Engineer: The surface our binder covers is a face made mostly of β-strands, on a DUF3889 domain-containing protein from an unclassified Paenibacillus. The binder is a nanobody, numbered sequentially along its chain rather than by an antibody scheme.

Target: MYTLLDYKYIGKSNVAPGVVQQQFRFWVKKDGAEFPLIVSIRYDPVTEKVFTILMEQENRGTLRIL

Starting nanobody: QVQLVESGGGLVQAGGSLRLSCAVSGRTFSINFMGWFRQAPGKEREFVATINWYVPVTLYADSVKGRFTISRDTAKNMVFLQMNSLKIEDTALYYCAVARLNADGNLGSEDEYNYWGQGTQVTVSS

What meets that face at the outset?

Analyst: The nanobody's CDR2 pairs backbones with the target's Tyr2 and Leu4. CDR1 reaches the target's Phe24, Phe26, Gln22 and Glu48, while CDR3 lies against Tyr7, Tyr9, Ile41 and Tyr43. All structures and binding changes here are computed, not measured. Mutations are always in the nanobody, and each design is compared with the baseline, the best so far.

Engineer: How would you describe the impact of F33I/D104I on binding?

Analyst: Strongly negative, the prediction says. In the baseline, Phe33 of CDR1 rests against the target's Phe24 and Phe26, and Asp104 of CDR3 against its Tyr9. The variant has no reliable placement. Losing a ring among aromatic neighbours may be costly, though the mutations are not separated.

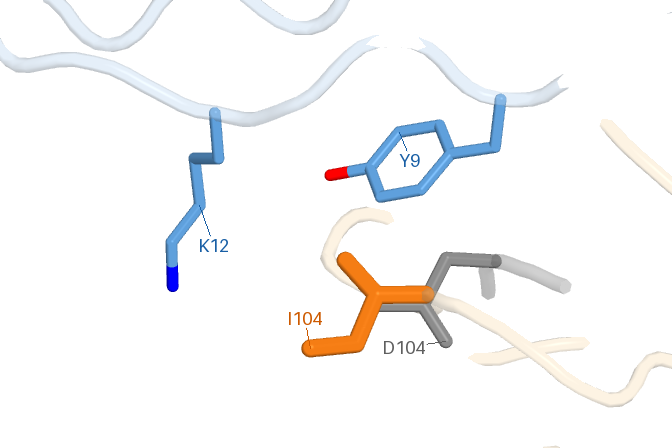
D104I near the target's Tyr9 and Lys12, with the old side chain gray, the new one orange and target residues blue. The close-ups each come from a single predicted structure, whose polar contacts are dashed; some don't hold up in repeat predictions, and the text doesn't count them.

Engineer: Does F33V/I51Y sacrifice binding strength?

Analyst: Yes, predicted strength drops. Valine offers the target's phenylalanines less surface, and tyrosine adds bulk where CDR2's Ile51 meets the target's Met1. Either could explain why the binding position becomes uncertain.

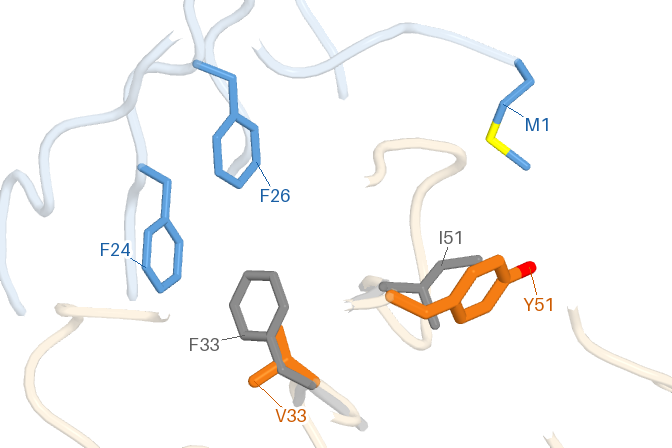
F33V/I51Y with the target's Met1, Phe24 and Phe26.

Engineer: Would P56N/L107R tighten or loosen the grip on the target?

Analyst: Loosen it, as modelled, leaving no dependable pose. Pro56 in CDR2 touches the target's Met1 and pairs backbones with Tyr2; Leu107 in CDR3 lies against the target's Tyr7 and hydrogen-bonds to it through the backbone. Losing proline's rigidity, or putting charge in a hydrophobic spot, could be responsible.

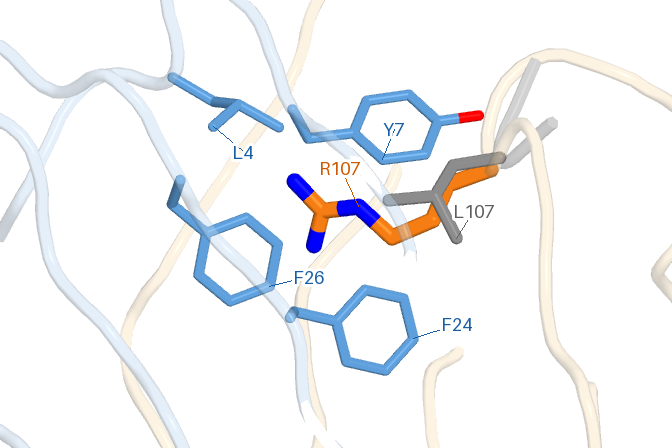
L107R, laid onto the baseline pose, with the target's Leu4, Tyr7, Phe24 and Phe26.

Engineer: Characterise the effect of L101W/D104I on binding.

Analyst: Neutral: predicted binding is about the same, so the baseline stays. In CDR3, Leu101 contacts the target's Ile41 and Tyr43, whereas tryptophan meets Tyr9 and Gln22. Ile104 trades aspartate's Tyr9 contact for a backbone hydrogen bond to the target's Tyr7. These exchanges, with some added packing elsewhere, seem to balance.

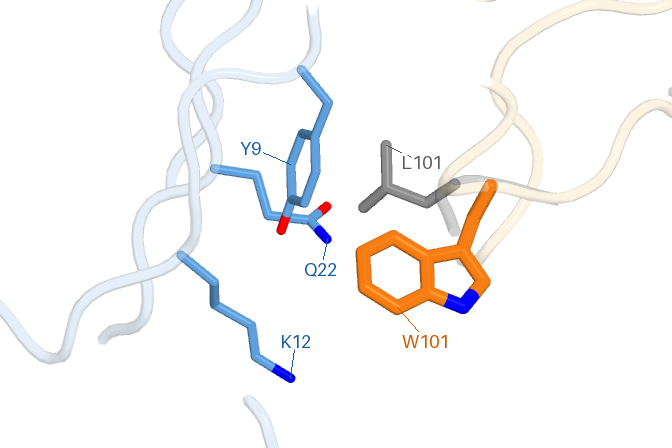
L101W, with the old binder laid onto the new pose, near the target's Tyr9, Lys12 and Gln22.

Engineer: Say whether Y54S/L107Y hurts or helps binding.

Analyst: It hurts badly in the prediction, and no clear pose emerges. CDR2's Tyr54 covers the target's Ile41 and Ile53, which serine may be too short to reach. Tyrosine at 107 might also crowd the target's Tyr7.

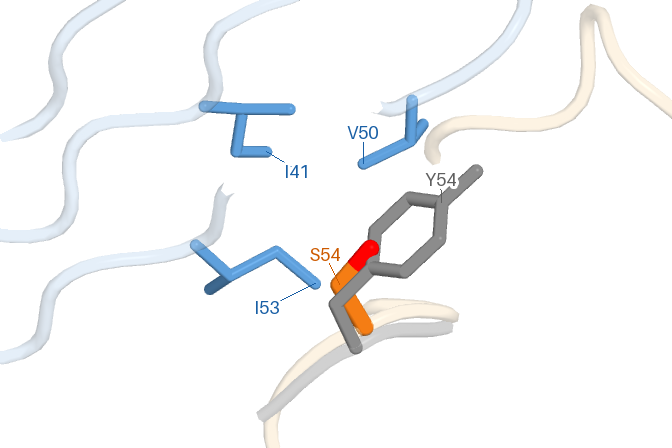
Y54S, laid onto the baseline pose, with the target's Ile41, Val50 and Ile53.

Engineer: With T28S/L107Y, does the binder become less sticky toward the target?

Analyst: Yes, it is predicted to be less sticky, with its placement unresolved. Thr28 in CDR1 has no consistent target contact, so suspicion falls on replacing Leu107 beside the target's Tyr7, although serine could affect the loop indirectly.

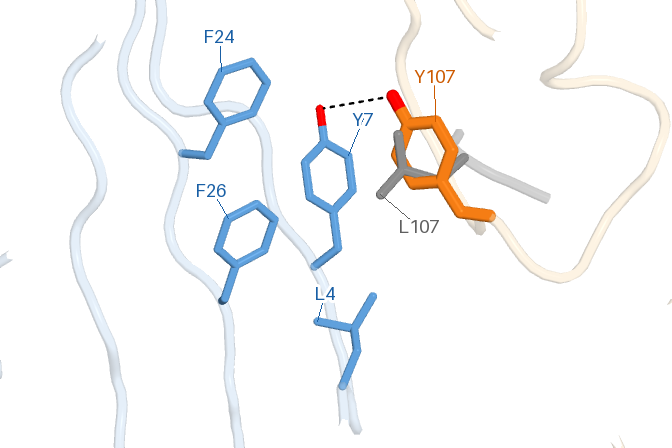
L107Y with the target's Leu4, Tyr7, Phe24 and Phe26.

Engineer: What is the impact of F33I/P56V?

Analyst: Very negative, by the computation. It removes both the ring facing the target's phenylalanines and the proline next to its Met1 and Tyr2. No trustworthy pose remains, suggesting that hydrophobicity without the original shapes is insufficient.

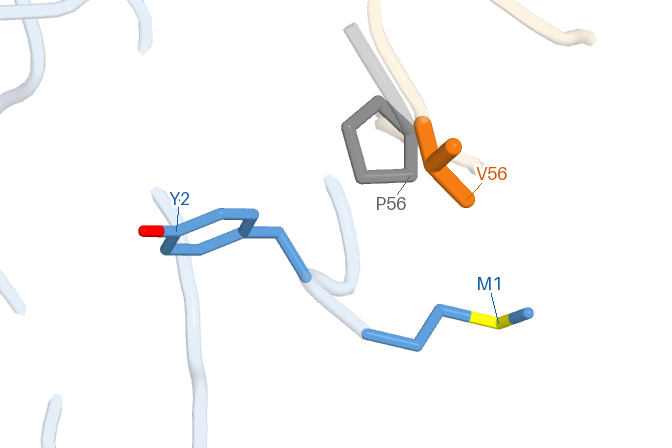
P56V with the target's Met1 and Tyr2.

Engineer: Does F29K/V57L sacrifice strength?

Analyst: Yes, modelled binding weakens and the pose is uncertain. Phe29 in CDR1 only grazes the target's Glu48, and lysine might complement that charge. But CDR2's Val57 nestles among the target's Tyr2, Leu4 and Phe26, where leucine may fit poorly and favour a strand less.

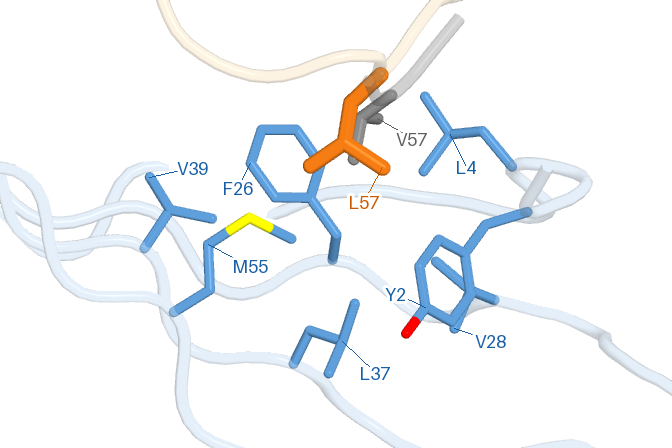
V57L with the target's Tyr2, Leu4, Phe26 and neighbours.

Engineer: Would F33I/L101F tighten or loosen the grip?

Analyst: The expected grip is looser. The ring facing the target's Phe24 and Phe26 goes, and one appears where Leu101 meets Ile41 and Tyr43. No convincing pose results. Since a design with tryptophan at 101 holds level, losing Phe33 is the likelier cause.

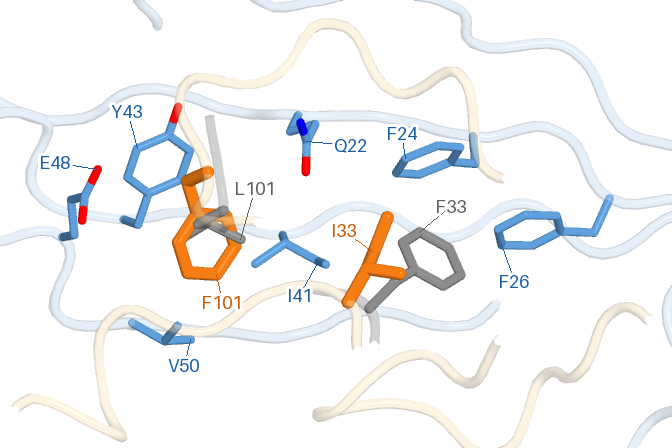
L101F/F33I with the target's Phe24, Phe26, Ile41, Tyr43 and neighbours.

Engineer: Characterise the effect of P56V/V57H.

Analyst: Highly unfavourable: predicted binding suffers greatly, with no settled placement. Both positions lie in the CDR2 stretch along the target's first strand. Proline's constraint disappears, and a larger, polar histidine faces the target's Leu4 and Phe26, plausibly disturbing the pairing.

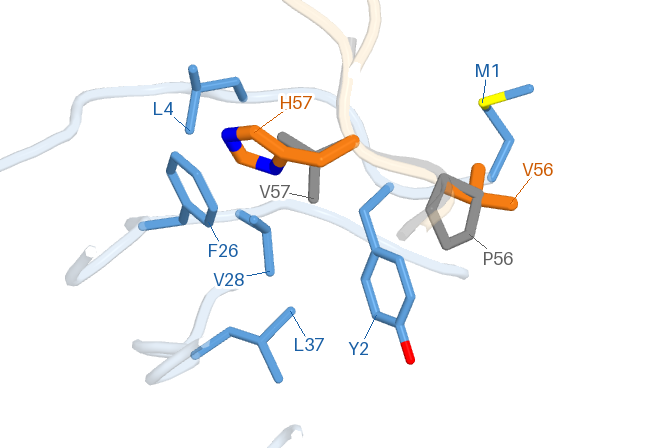
V57H/P56V, laid onto the baseline pose, with the target's Met1, Tyr2, Leu4, Phe26 and neighbours.

Engineer: Does T58I/N102D hurt or help?

Analyst: It helps greatly in the prediction, and becomes the baseline. At 58 in CDR2, isoleucine gives up threonine's side-chain hydrogen bond to the target's Tyr2 backbone, but keeps the Met1 contact and the backbone pairing with Tyr2 and Leu4. Its branched, nonpolar side chain may suit a strand beside methionine. CDR3's Asn102 only brushes the target's Gln22, and aspartate has no lasting contact.

The pose also shifts: the nanobody's Phe29, Phe33 and Asn52 gain packing with the target's Glu48, Leu4 and Phe26 respectively, while Leu101 leaves Tyr43. Neither mutation can be credited alone.

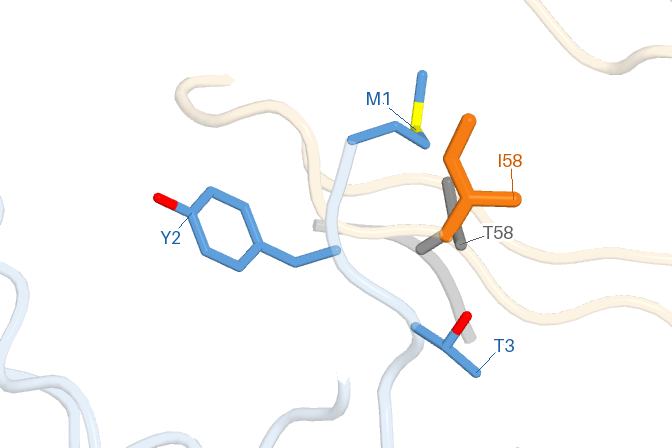
T58I with the target's Met1, Tyr2 and Thr3.

Engineer: With N32V/Y54L, does the binder become less sticky?

Analyst: Yes, less sticky, as computed. CDR1's Asn32 now hydrogen-bonds to the target's Tyr7 and touches Phe24; valine does neither. Leu54 keeps the target's Ile41 but swaps Ile53 for Val50. The nanobody's Ile31 gains packing, apparently too little to offset these and other losses.

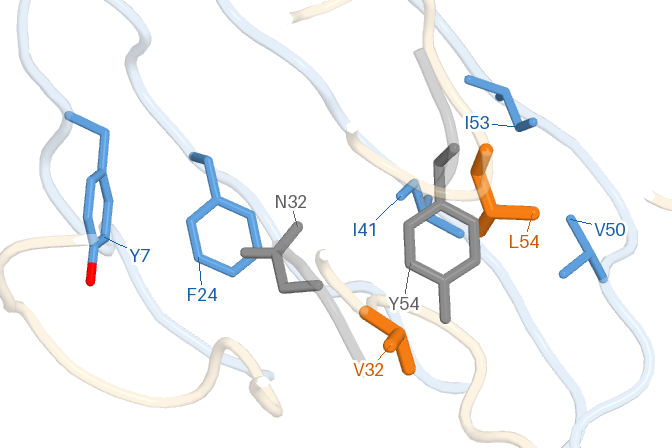
Y54L/N32V with the target's Tyr7, Phe24, Ile41, Val50 and Ile53.

Engineer: How would you describe the impact of R27K/G105M?

Analyst: Negative, according to the model. CDR1's Arg27 forms a salt bridge with the target's Glu48, which the shorter lysine loses despite its charge. In CDR3, Gly105 makes backbone hydrogen bonds to the target's Asp6 and Tyr7. Methionine touches Tyr7 and keeps a bond to it, but loses Asp6, perhaps because the loop needs glycine's flexibility.

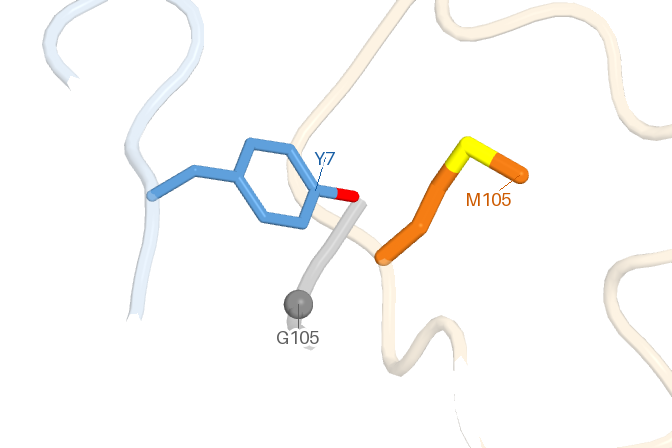
G105M, with the old binder laid onto the new pose, beside the target's Tyr7.

Engineer: Does N52V/D104I sacrifice binding strength?

Analyst: Yes, a great deal of predicted strength. Valine keeps Asn52's contact from CDR2 to the target's Phe26, and Ile104 meets Tyr9 where aspartate only skims Asp6 and Tyr7. These contacts do not explain the drop. Losses elsewhere may: the nanobody's Asn32, Phe33 and Val57 release the target's Tyr7, Leu4 and Phe26 respectively.

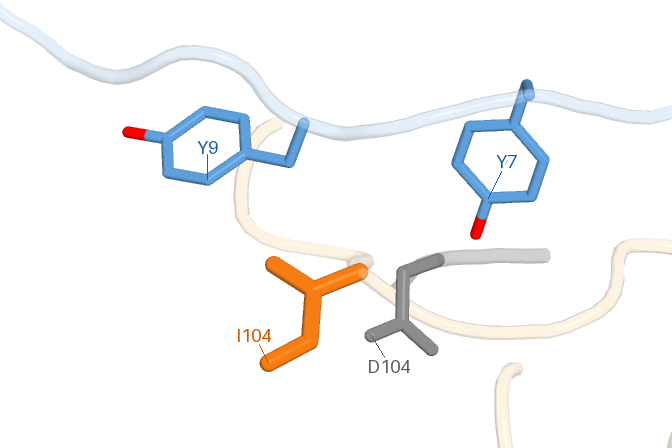
D104I, with the old binder laid onto the new pose, near the target's Tyr7 and Tyr9.

Engineer: Would F33L/A103F tighten or loosen the grip?

Analyst: Loosen it sharply, the prediction says, with no credible pose. Phe33 now spans the target's Leu4, Tyr7 and Phe26, and leucine lacks its flat face. CDR3's Ala103 has only glancing contact with the target's Tyr7 and Tyr9, yet there may be no room for a ring.

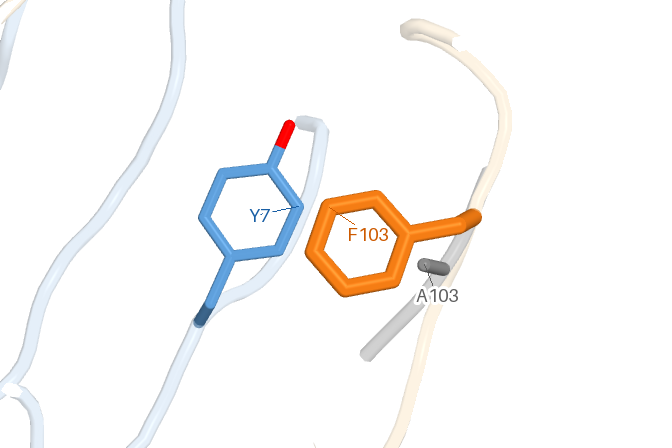
A103F, laid onto the baseline pose, beside the target's Tyr7.

Engineer: Characterise the effect of F29S/Y54N.

Analyst: Favourable: predicted binding improves, and this becomes the baseline, keeping T58I/N102D. Phe29 merely leans on the target's Glu48, whereas serine also hydrogen-bonds to its side chain and backbone, plausibly a better match for an acid. Asn54 retains the target's Ile41 and Ile53, so those contacts need no ring. The nanobody's Asn32 switches its hydrogen bond from Tyr7 to Gln22. Each mutation's share is unknown.

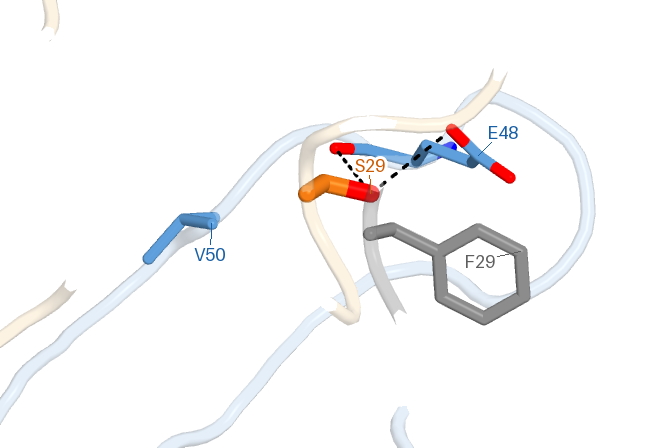
F29S with the target's Glu48 and Val50.

Engineer: Say whether F33Y/I58R hurts or helps.

Analyst: It hurts modelled binding severely, and the placement becomes unclear. Tyrosine brings a hydroxyl toward the target's Leu4 and Phe26, and arginine replaces the isoleucine beside Met1 in the paired strand. Either polar group may be unwelcome among those nonpolar neighbours.

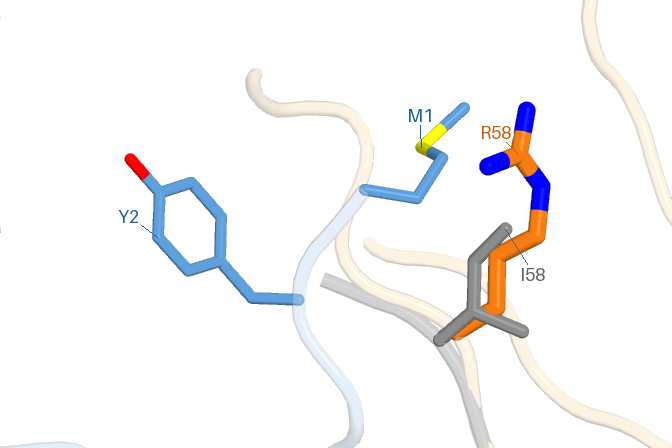
I58R, laid onto the baseline pose, with the target's Met1 and Tyr2.

Engineer: With R27W/E112W, does the binder become less sticky?

Analyst: Yes, far less, as predicted. Trp27 loses arginine's salt bridge to the target's Glu48 and finds no regular partner. In CDR3, Glu112's hydrogen bond to the target's Tyr7 gives way to tryptophan contact with Phe24. Added bulk seems a poor substitute for these polar links.

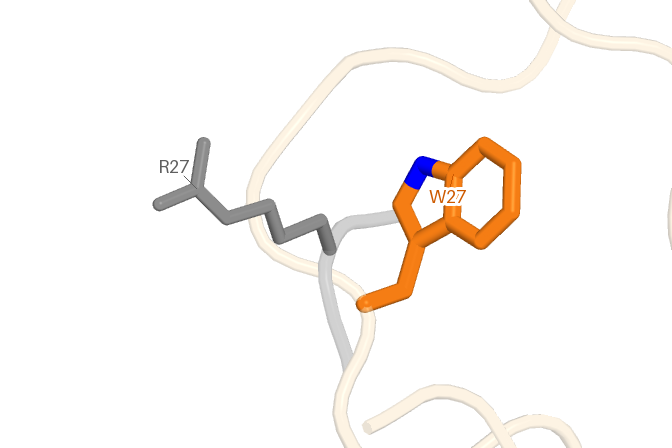
R27W, with the old binder laid onto the new pose and no target residue close enough to draw.

Engineer: What is the impact of I58F/L101K?

Analyst: Heavily negative in the computation, without a reliable pose. Phenylalanine may be too bulky where Ile58 lies by the target's Met1. Leu101 now rests against the target's Tyr7 and Phe24, with a backbone hydrogen bond to Gln22, and lysine could bury a charge there.

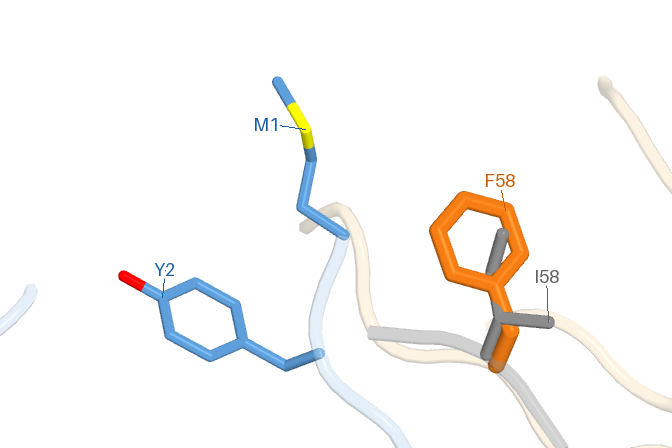
I58F with the target's Met1 and Tyr2.

Engineer: Which design is best overall?

Analyst: The one carrying F29S/Y54N/T58I/N102D. Its predicted binding is far better than the start's, and its interface is modelled with confidence.

Final nanobody: QVQLVESGGGLVQAGGSLRLSCAVSGRTSSINFMGWFRQAPGKEREFVATINWNVPVILYADSVKGRFTISRDTAKNMVFLQMNSLKIEDTALYYCAVARLDADGNLGSEDEYNYWGQGTQVTVSS

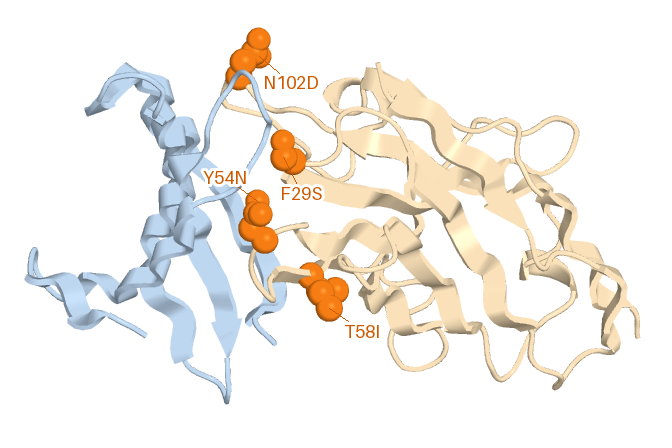
The whole final complex, target pale blue and binder pale orange, with side chains that differ from the start as orange spheres.

Engineer: What does this target want from a binder?

Analyst: The predictions favour CDR2 pairing backbones with the target's Tyr2 and Leu4, using Pro56, Val57 and Ile58, compact side chains that cover Met1 and Leu4. The nanobody's Val55 meets Val39 and Met55, and Asn54 suffices against Ile41 and Ile53. The target's patch of Leu4, Tyr7, Phe24 and Phe26 suits the nanobody's aromatic Phe33 and nonpolar Leu101 and Leu107.

Around that patch, they favour polar partners: Arg27 and Ser29 for the target's Glu48, Asn32 for Gln22, and Glu112 and the CDR3 backbone for Tyr7.

They disfavour replacing Phe33, Pro56 or Arg27, enlarging Val57, and putting rings or positive charges at 58 or 107. Because the mutations come in pairs, these preferences for individual positions remain inferences.